The target is a RidA family protein from Bacillaceae.

Target sequence: MKKEILTQNAPQPTGPYSQGLEADGFIFVSGQDGVHPNGELAGDSITEQTIACLKNIEQILKKAGAGLNDIVHMTCHLADLSKDNVYAFNQVYAAYFENVDSKPARITVGSVLMETSVEITAIAYRKKE

Starting nanobody, numbered sequentially rather than by an antibody scheme: QVQLQESGGGLVQAGGSLRLSCAASGTTDDIFLMGWYRQAPGKEREFVATIFNYGGIVYADSVKGRFTISRDNAKNTVYLQMNSLKPEDTAVYYCAVDLEEGTEGPYWGQGTQVTVSS

Here is the predicted structure of the unmutated complex.
């Protein structure tokens, strides 16, 4: 029914949640922030943190046998929703999804985040054959 | 252990050009991204440009249109062509790489000095 997804190539959960969860072809990736798998901040810039965040999502999807092309929805939280930060975020995002044919549905909002500049959750769908 | 060797820095007059190179060795793992950062005296290190193993590129806004990043995957080498250099580009430039898989953070070079005189 539900299957937990856990990889060492993304940060380990620090609370009462799964890193990722698969059910009936849907894959739910818990919010990933701008840290490396060892929990260290990827850098001070939103550019560095967005790269790390997207890499964490991709690694969790990879553990489930999925990839960027399988993502159907992204919920993107930025600590500071200024024009400069949105621009920097989107430059990384566009480069990261450059080769994805159908980009995910997306929302981008400002949010109070504890220690990082960006946090993203993802929903993927992979047809089982 | 991944080792990074930068080269190509030096002194150049404003409006001039330099080309930086950084070769990565000591790994058989896929290198996910290679990039350049810089640190001017008394300032925080700042992002300059990165290139992903599939060819995607991100530039800092301050260098867009003047700098060009490229990589040679066969040589595990990243390049930074810096044109129309300005005195504010003066900094130590660091190469950084991140592997496709692994729990460690990125690996850093020792840096190469770029000095742009007015």
């Amino acid at each position: 029914m539900k299957k937990e997804i856990l990889t060492q190539n993304a940060p380990q959960p620090t609370g009462p949640y799964s890193q990722g969860l698969e059910a009936d072809g849907f894959i739910f990736v818990s919010g990933q922030d701008g840290v490396h798998p060892n929990g260290e901040l990827a850098g001070d810039s939103i550019t560095e943190q967005t790269i790390a965040c997207l890499k964490n999502i991709e690694q969790i999807l990879k553990k489930a046998g999925a990839g960027l092309n399988d993502i159907v929805h992204m919920t993107c939280h930025l600590a500071d929703l200024s024009k400069d930060n949105v621009y920097a975020f989107n430059q990384v995002y566009a480069a990261y999804f450059e080769n994805v044919d159908s980009k995910p549905a997306r929302i981008t909002v400002g949010s109070v985040l504890m220690e990082t500049s960006v946090e993203i959750t993802a929903i993927a769908y992979r047809k089982k054959e | 252990q991944v080792q990074l060797q930068e080269s190509g820095g030096g002194l150049v007059q404003a409006g001039g050009s330099l080309r930086l190179s950084c070769a990565a060795s000591g790994t058989t793992d896929d290198i996910f991204l290679m990039g350049w950062y810089r640190q001017a005296p008394g300032k925080e290190r700042e992002f300059v440009a990165t290139i992903f193993n599939y060819g995607g590129i991100v530039y800092a806004d301050s260098v867009k249109g003047r700098f060009t990043i490229s990589r040679d995957n066969a040589k595990n080498t990243v390049y930074l062509q810096m044109n129309s250099l300005k005195p504010e580009d003066t900094a130590v430039y660091y190469c950084a790489v991140d592997l496709e898989e692994g729990t460690e953070g990125p690996y850093w070079g020792q840096g190469t000095q770029v000095t742009v005189s007015s």

All structures and binding outcomes here are computed predictions, not measurements.

## Round 1: Asp98

The binder's Asp98, in CDR3, forms a salt bridge with Lys55 on a target helix. Would the binder bind better or worse after editing Asp98 to Glu?

Better, the prediction says, and this variant becomes the working design. The salt bridge remains, and binder Thr103 gains a backbone hydrogen bond with target Asn38. The longer acid may reach the lysine while letting the loop settle differently.

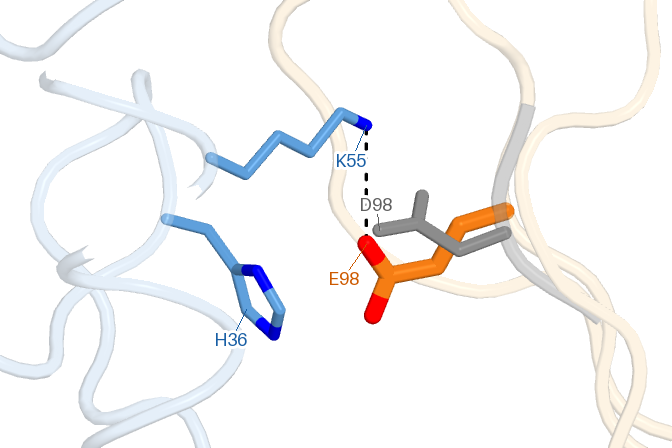
Asp98 to Glu, with the old side chain gray, the new one orange, and target His36 and Lys55 blue. The close-ups each come from a single predicted structure, whose polar contacts are dashed; the text goes by what most predictions agree on, which may be fewer bonds.

## Round 2: Gly56

Gly56, in CDR2, only grazes target Ala95 and Glu98. Does Gly56 to Ala disrupt association?

No, predicted association is about the same, and the working design keeps glycine. The new methyl rests on target Ala95, while binder Phe52 shifts from target Ile51 to Ala95. These gains and losses may cancel.

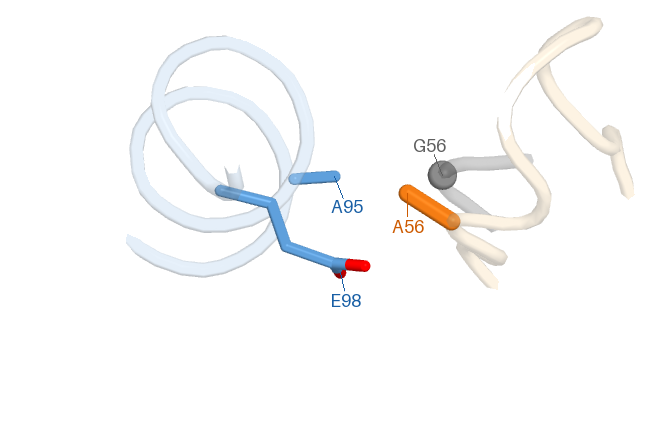
Gly56 to Ala beside target Ala95 and Glu98.

## Round 3: Phe52

Phe52, in CDR2, lies against the target's helical residues Ile51 and Tyr96. Following Phe52 to Gly, how does the binder compare with the working design?

It is predicted to bind far worse, and the edit is dropped. The variant cannot be placed reliably on the target. Removing the ring probably leaves an important hydrophobic patch uncovered.

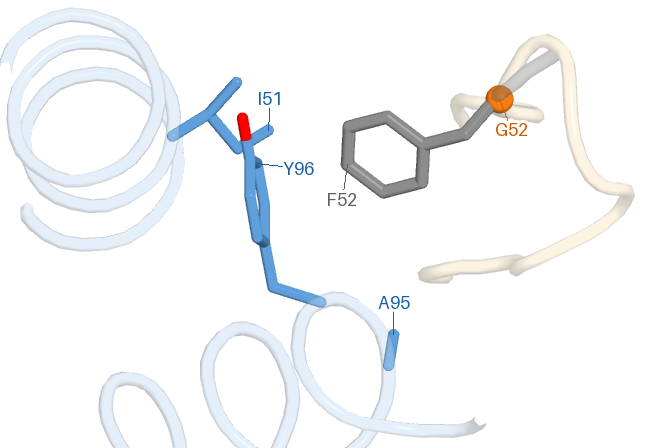
Phe52 to Gly, laid onto the working design's pose, with target Ile51, Ala95 and Tyr96.

## Round 4: Phe52 and Gly56

In CDR2, Phe52 covers target Ile51 and Tyr96, while Gly56 skims target Ala95 and Glu98. Does Phe52 to Trp with Gly56 to Val enhance binding?

No, predicted binding falls sharply, and neither edit is kept. No trustworthy complex emerges. The larger ring, the branched valine or both may crowd the interface.

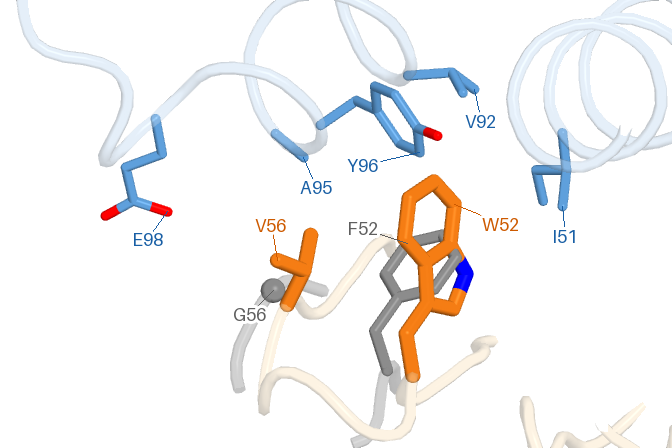
Phe52 to Trp and Gly56 to Val among target Ile51, Val92, Ala95, Tyr96 and Glu98.

## Round 5: Glu101

Glu101, in CDR3, touches target Asn9 and forms a salt bridge with target Lys62. Is Glu101 to Asp worth pursuing?

Not for binding, which is predicted to be similar, so Glu101 stays. Aspartate keeps the salt bridge but loses the Asn9 contact, and binder Gly102 loses its backbone hydrogen bond to that residue. The charge seems to matter more than the length.

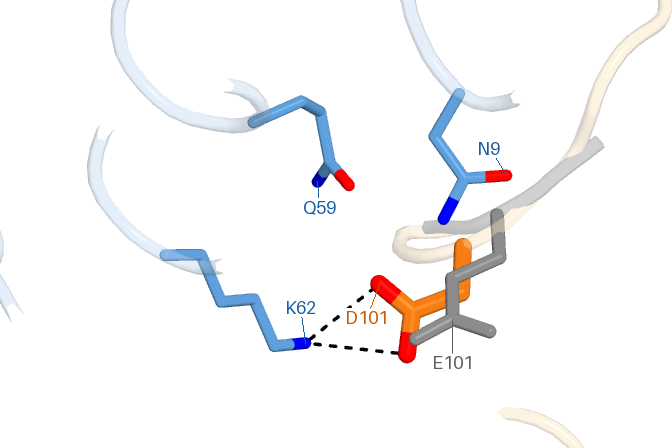
Glu101 to Asp near target Asn9, Gln59 and Lys62.

## Round 6: Glu98 and Glu100

In CDR3, Glu98 pairs with target Lys55, and the backbone of Glu100 hydrogen-bonds to target Gln59. What affinity change is expected for Glu98 to Arg with Glu100 to Met?

A large predicted decrease, so both edits are discarded. The binding arrangement is too uncertain to describe. Placing arginine beside a lysine plausibly turns attraction into repulsion, although methionine may contribute too.

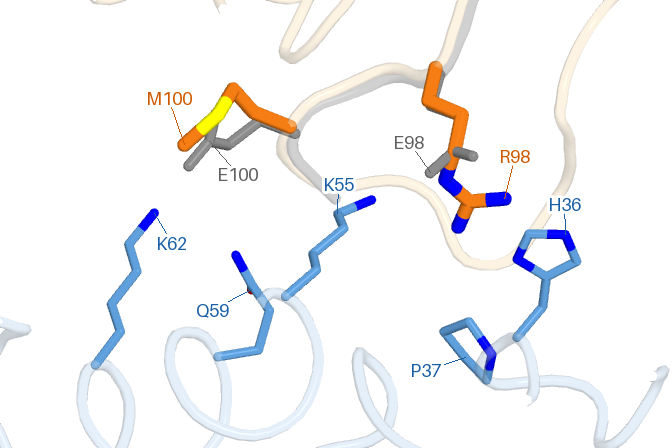
Binder Glu98 to Arg and Glu100 to Met, with target His36, Pro37, Lys55, Gln59 and Lys62.

## Round 7: Thr103 and Gly105

Further along CDR3, Thr103 shares a backbone hydrogen bond with Asn38 in a target loop, and Gly105 brushes that loop's His36. Would binding be better or worse after Thr103 to Leu and Gly105 to Tyr?

Worse, by prediction, and the working design stands. Leu103 leans on target Gln8 instead of bonding to Asn38. Tyr105 rests against target His36 and hydrogen-bonds to it through its backbone. These new contacts may not repay the loss at Asn38.

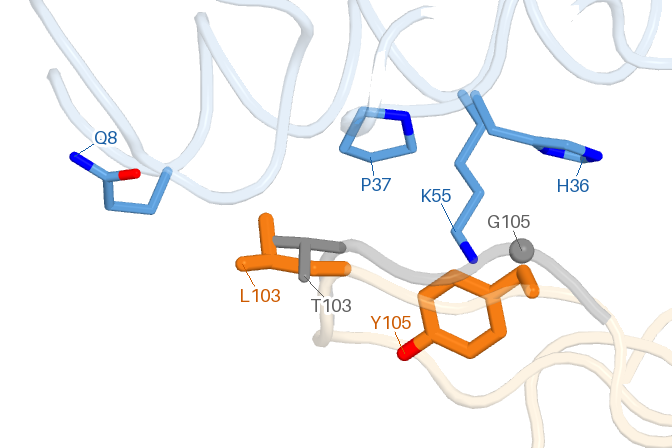
Thr103 to Leu and Gly105 to Tyr, with target Gln8, His36, Pro37 and Lys55.

## Round 8: Phe52 and Gly105

Binder Phe52 sits on target Ile51 and Tyr96, while binder Gly105 hardly reaches target His36. Does Phe52 to Val with Gly105 to Asp disrupt association?

Yes, predicted association is severely disrupted, and both edits are dropped. There is no dependable pose to inspect. Given round 3, valine may be too small to replace the ring, but the added charge could also hurt.

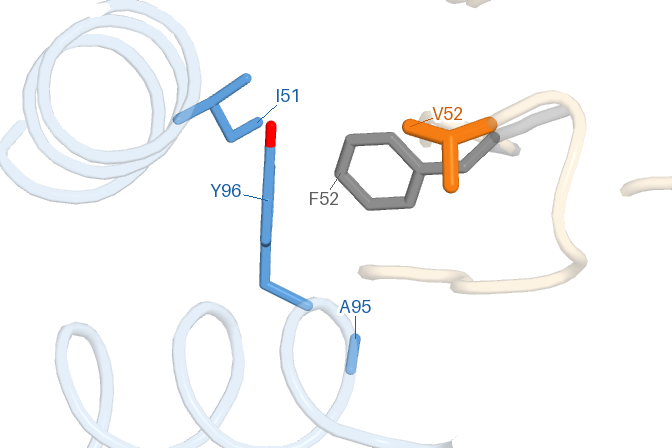
Phe52 to Val, laid onto the working design's pose, with target Ile51, Ala95 and Tyr96.

## Round 9: Gly56

Binder Gly56 makes only glancing contact with target Ala95 and Glu98. After Gly56 to Thr, how does the binder compare with the working design?

Its modelled binding is far worse, so glycine stays. Threonine touches both target residues and hydrogen-bonds to Glu98. Binder Phe52, however, moves from target Ile51 to Ala95, and binder Phe32 and Glu101 lose their packing against target Lys55 and Asn9, respectively. Since alanine is tolerated and the valine-containing variant fares badly, a branched side chain here probably pushes the binder out of position.

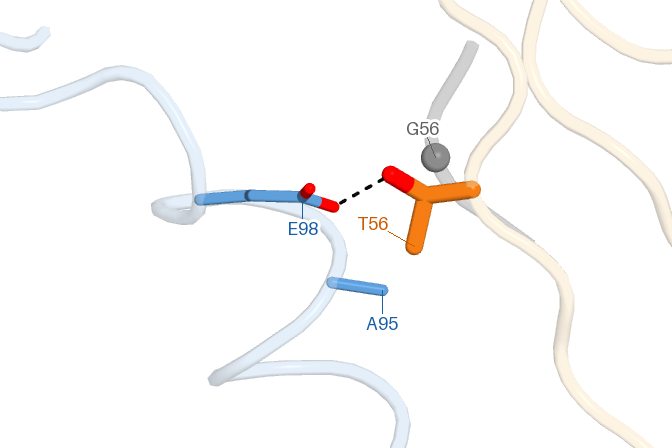
Gly56 to Thr beside target Ala95 and Glu98.

## Round 10: Ile57 and Glu98

Ile57, in CDR2, grazes target Ala95, and binder Glu98 pairs with target Lys55. Does Ile57 to Trp with Glu98 to Asp enhance binding?

No, it reduces predicted binding, and neither edit is kept. Trp57 remains peripheral, and Asp98 keeps the salt bridge. Binder Thr103 loses its bond to target Asn38, and binder Phe52 trades target Ile51 for Ala95. Undoing round 1 could explain the decline, leaving tryptophan's role unclear.

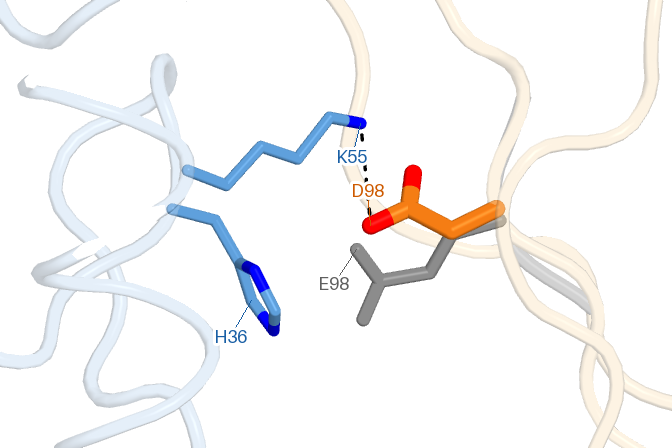
Binder Glu98 to Asp near target His36 and Lys55.

## Round 11: Tyr54 and Glu98

Tyr54, in CDR2, lies against target Ala95 and Tyr96 and hydrogen-bonds to their backbone. Binder Glu98 pairs with target Lys55. Is Tyr54 to Glu with Glu98 to Tyr worth pursuing?

No, it is expected to bind worse and is set aside. Glu54 exchanges the ring's contacts for a backbone hydrogen bond to target Asn99, while Tyr98 meets target His36 and forms no salt bridge. Losing either the ring at 54 or the charge pair could be responsible.

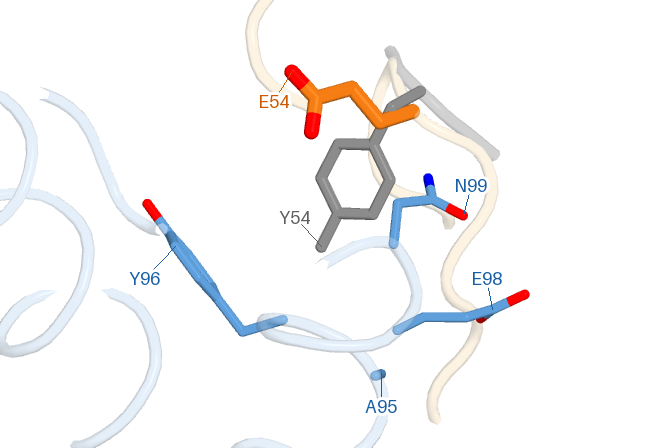
Tyr54 to Glu, with target Ala95, Tyr96, Glu98 and Asn99.

## Round 12: Val58

Val58, in CDR2, rests against Val92 on a target helix. What affinity change is expected for Val58 to Ala?

A computed decrease, so valine stays. Alanine only skims target Gln91, Val92 and Ala95. Among other shifts, binder Phe47 and Pro106 lose contact with target Glu48 and His36, respectively. Alanine is probably too short to sustain the hydrophobic packing.

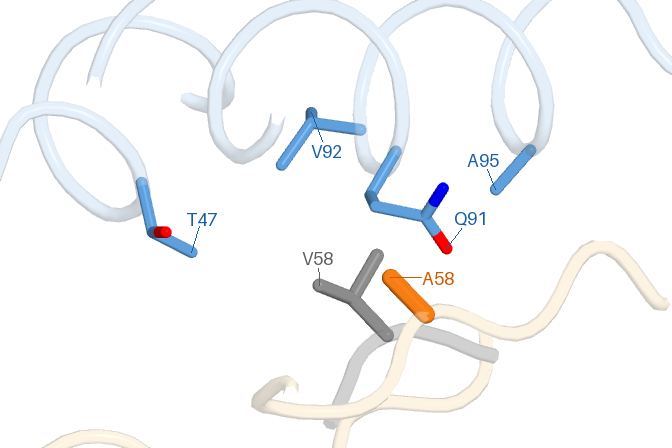
Val58 to Ala, with target Thr47, Gln91, Val92 and Ala95.

## Round 13: Ile57

Binder Ile57 has just a marginal contact with target Ala95. Would the binder bind better or worse after Ile57 to Asn?

Neither: predicted binding is similar, and isoleucine is retained. Asparagine is equally peripheral, and no other contacts change. This side chain seems to contribute little to the interface.

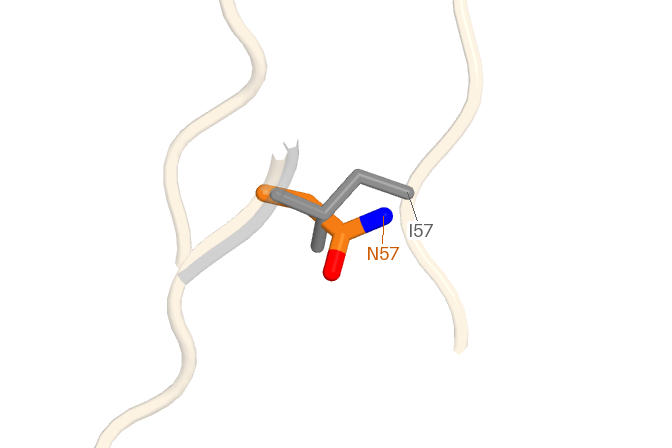
Ile57 to Asn, with no target residue near enough to be drawn.

## Round 14: Glu98 and Gly102

In CDR3, Glu98 pairs with target Lys55, and the backbone of Gly102 hydrogen-bonds to target Asn9. Does Glu98 to Asp with Gly102 to Ser disrupt association?

No, predicted association improves, and both edits enter the working design. Asp98 keeps the salt bridge, while Ser102 gives up the Asn9 bond and makes only light contacts. Binder Glu104 takes over from Thr103 in backbone bonding to target Asn38, and binder Glu100 approaches the like-charged target Glu58.

With Asp98 restored, this variant differs from the start only by Ser102, so serine accounts for the gain over that design. It may act by favoring a useful loop shape, since it is less flexible than glycine.

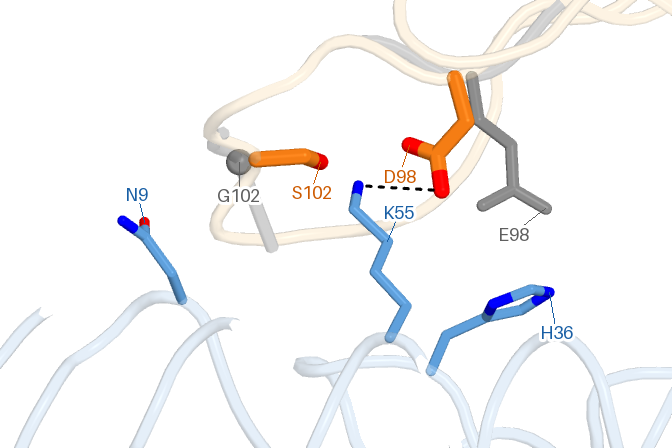
Binder Glu98 to Asp and Gly102 to Ser, with target Asn9, His36 and Lys55.

## Round 15: Ser102 and Thr103

Binder Ser102 lightly touches target Gln8, Asn9, Pro37 and Lys55, and its neighbor Thr103 leans on Gln8. Following Ser102 to Asp and Thr103 to Ser, how does the binder compare with the working design?

It is predicted to bind worse, and both edits are dropped. Neither new residue makes much contact. Binder Glu104 loses its bonding to target Asn38, and binder Glu101 shifts its packing from target Asn9 to Lys62. CDR3 may sit less snugly against the target's loops.

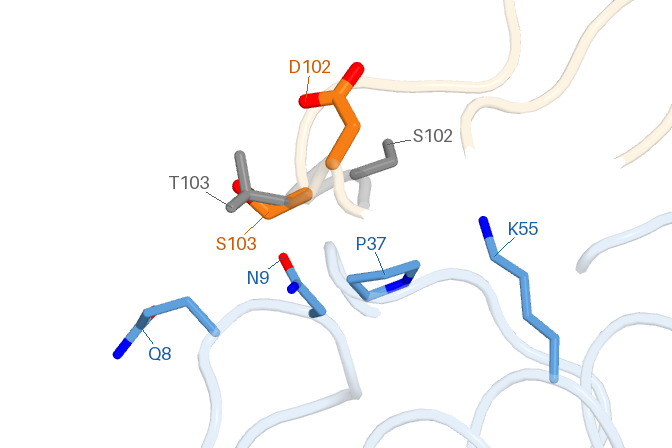
Ser102 to Asp and Thr103 to Ser, with target Gln8, Asn9, Pro37 and Lys55.

## Round 16: Tyr54 and Thr103

Binder Tyr54 hydrogen-bonds to the backbone of target Ala95 and Tyr96 and rests on target Tyr96 and Glu98. Binder Thr103 touches target Gln8. Does Tyr54 to Trp with Thr103 to Ile enhance binding?

Yes, it enhances predicted binding, and both edits are carried forward. Trp54 keeps the Ala95 hydrogen bond and the Tyr96 packing. Ile103 settles against target Pro37 and Asn38, taking over backbone bonding to Asn38 from binder Glu104. Binder Ser102 now hydrogen-bonds to target Lys55, binder Phe32 and Phe52 add contacts with target Ile51 and Ala95, respectively, and binder Glu100 no longer sits close to target Glu58.

Tryptophan, like tyrosine, offers a ring and a hydrogen-bond donor, and isoleucine probably suits proline's nonpolar surface. Neither edit can be credited separately.

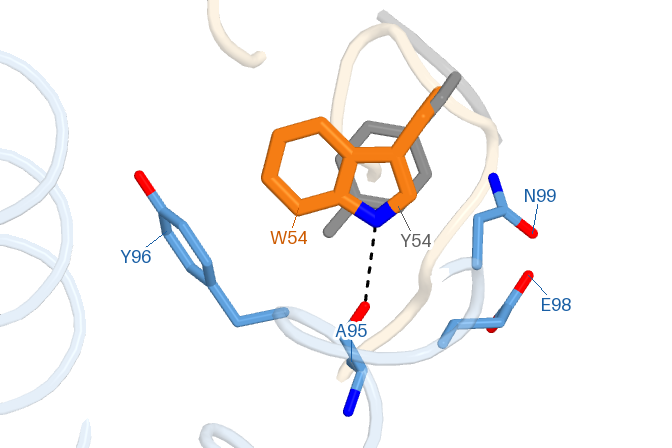
Tyr54 to Trp, with target Ala95, Tyr96, Glu98 and Asn99.

## Round 17: Gly55

Gly55, in CDR2, scarcely contacts target Glu98. Is Gly55 to Ile worth pursuing?

No, computed binding is far worse, and glycine stays. Isoleucine presses against target Glu98, and binder Leu33 reaches target Ile51, but binder Trp54 loses its hold on target Ala95 and Tyr96. Glycine's small size or flexibility probably lets the neighboring ring sit in place.

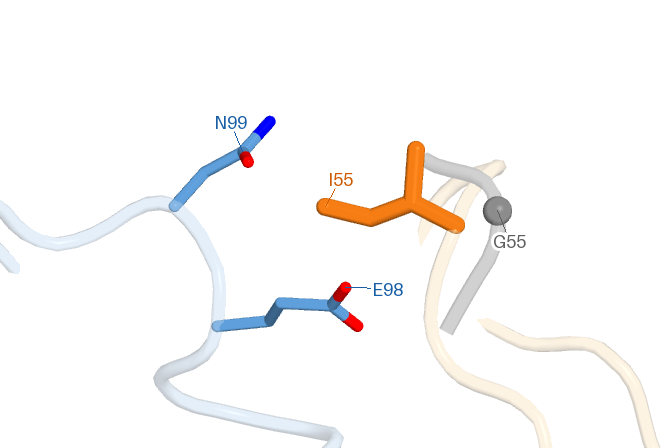
Gly55 to Ile beside target Glu98 and Asn99.

## What the predictions favor

The best design comes from round 16. It carries Tyr54 to Trp, Gly102 to Ser and Thr103 to Ile, and is predicted to bind far better than the start, with a confidently modelled interface.

Final sequence: QVQLQESGGGLVQAGGSLRLSCAASGTTDDIFLMGWYRQAPGKEREFVATIFNWGGIVYADSVKGRFTISRDNAKNTVYLQMNSLKPEDTAVYYCAVDLEESIEGPYWGQGTQVTVSS

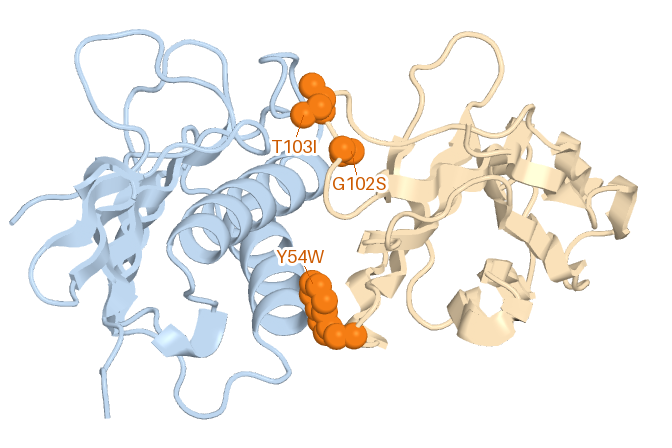
The final complex, with the target pale blue, the binder pale orange, and side chains that differ from the start as orange spheres.

Against the target's helical patch of Ile51, Val92, Ala95 and Tyr96, the predictions favor aromatic and hydrophobic binder residues: Phe52, Val58 and a ring that can donate a hydrogen bond at 54. The binder's Phe32 in CDR1 and framework Tyr37, Phe47, Asp61 and Lys64 also make contacts, though no round tests them.

In CDR3, the predictions favor acids at 98 and 101, facing target Lys55 and Lys62. They also favor serine at 102 and a loop backbone that bonds to target Asn38. Isoleucine suits binder position 103, at least alongside Trp54.

The changes to avoid in the binder, by these predictions, are removing the Phe52 ring, shrinking Val58, and putting branched side chains at 55 or 56, even when they add contacts. Losing the ring at 54 or the acid at 98 also looks unfavorable, though that evidence comes only from paired edits.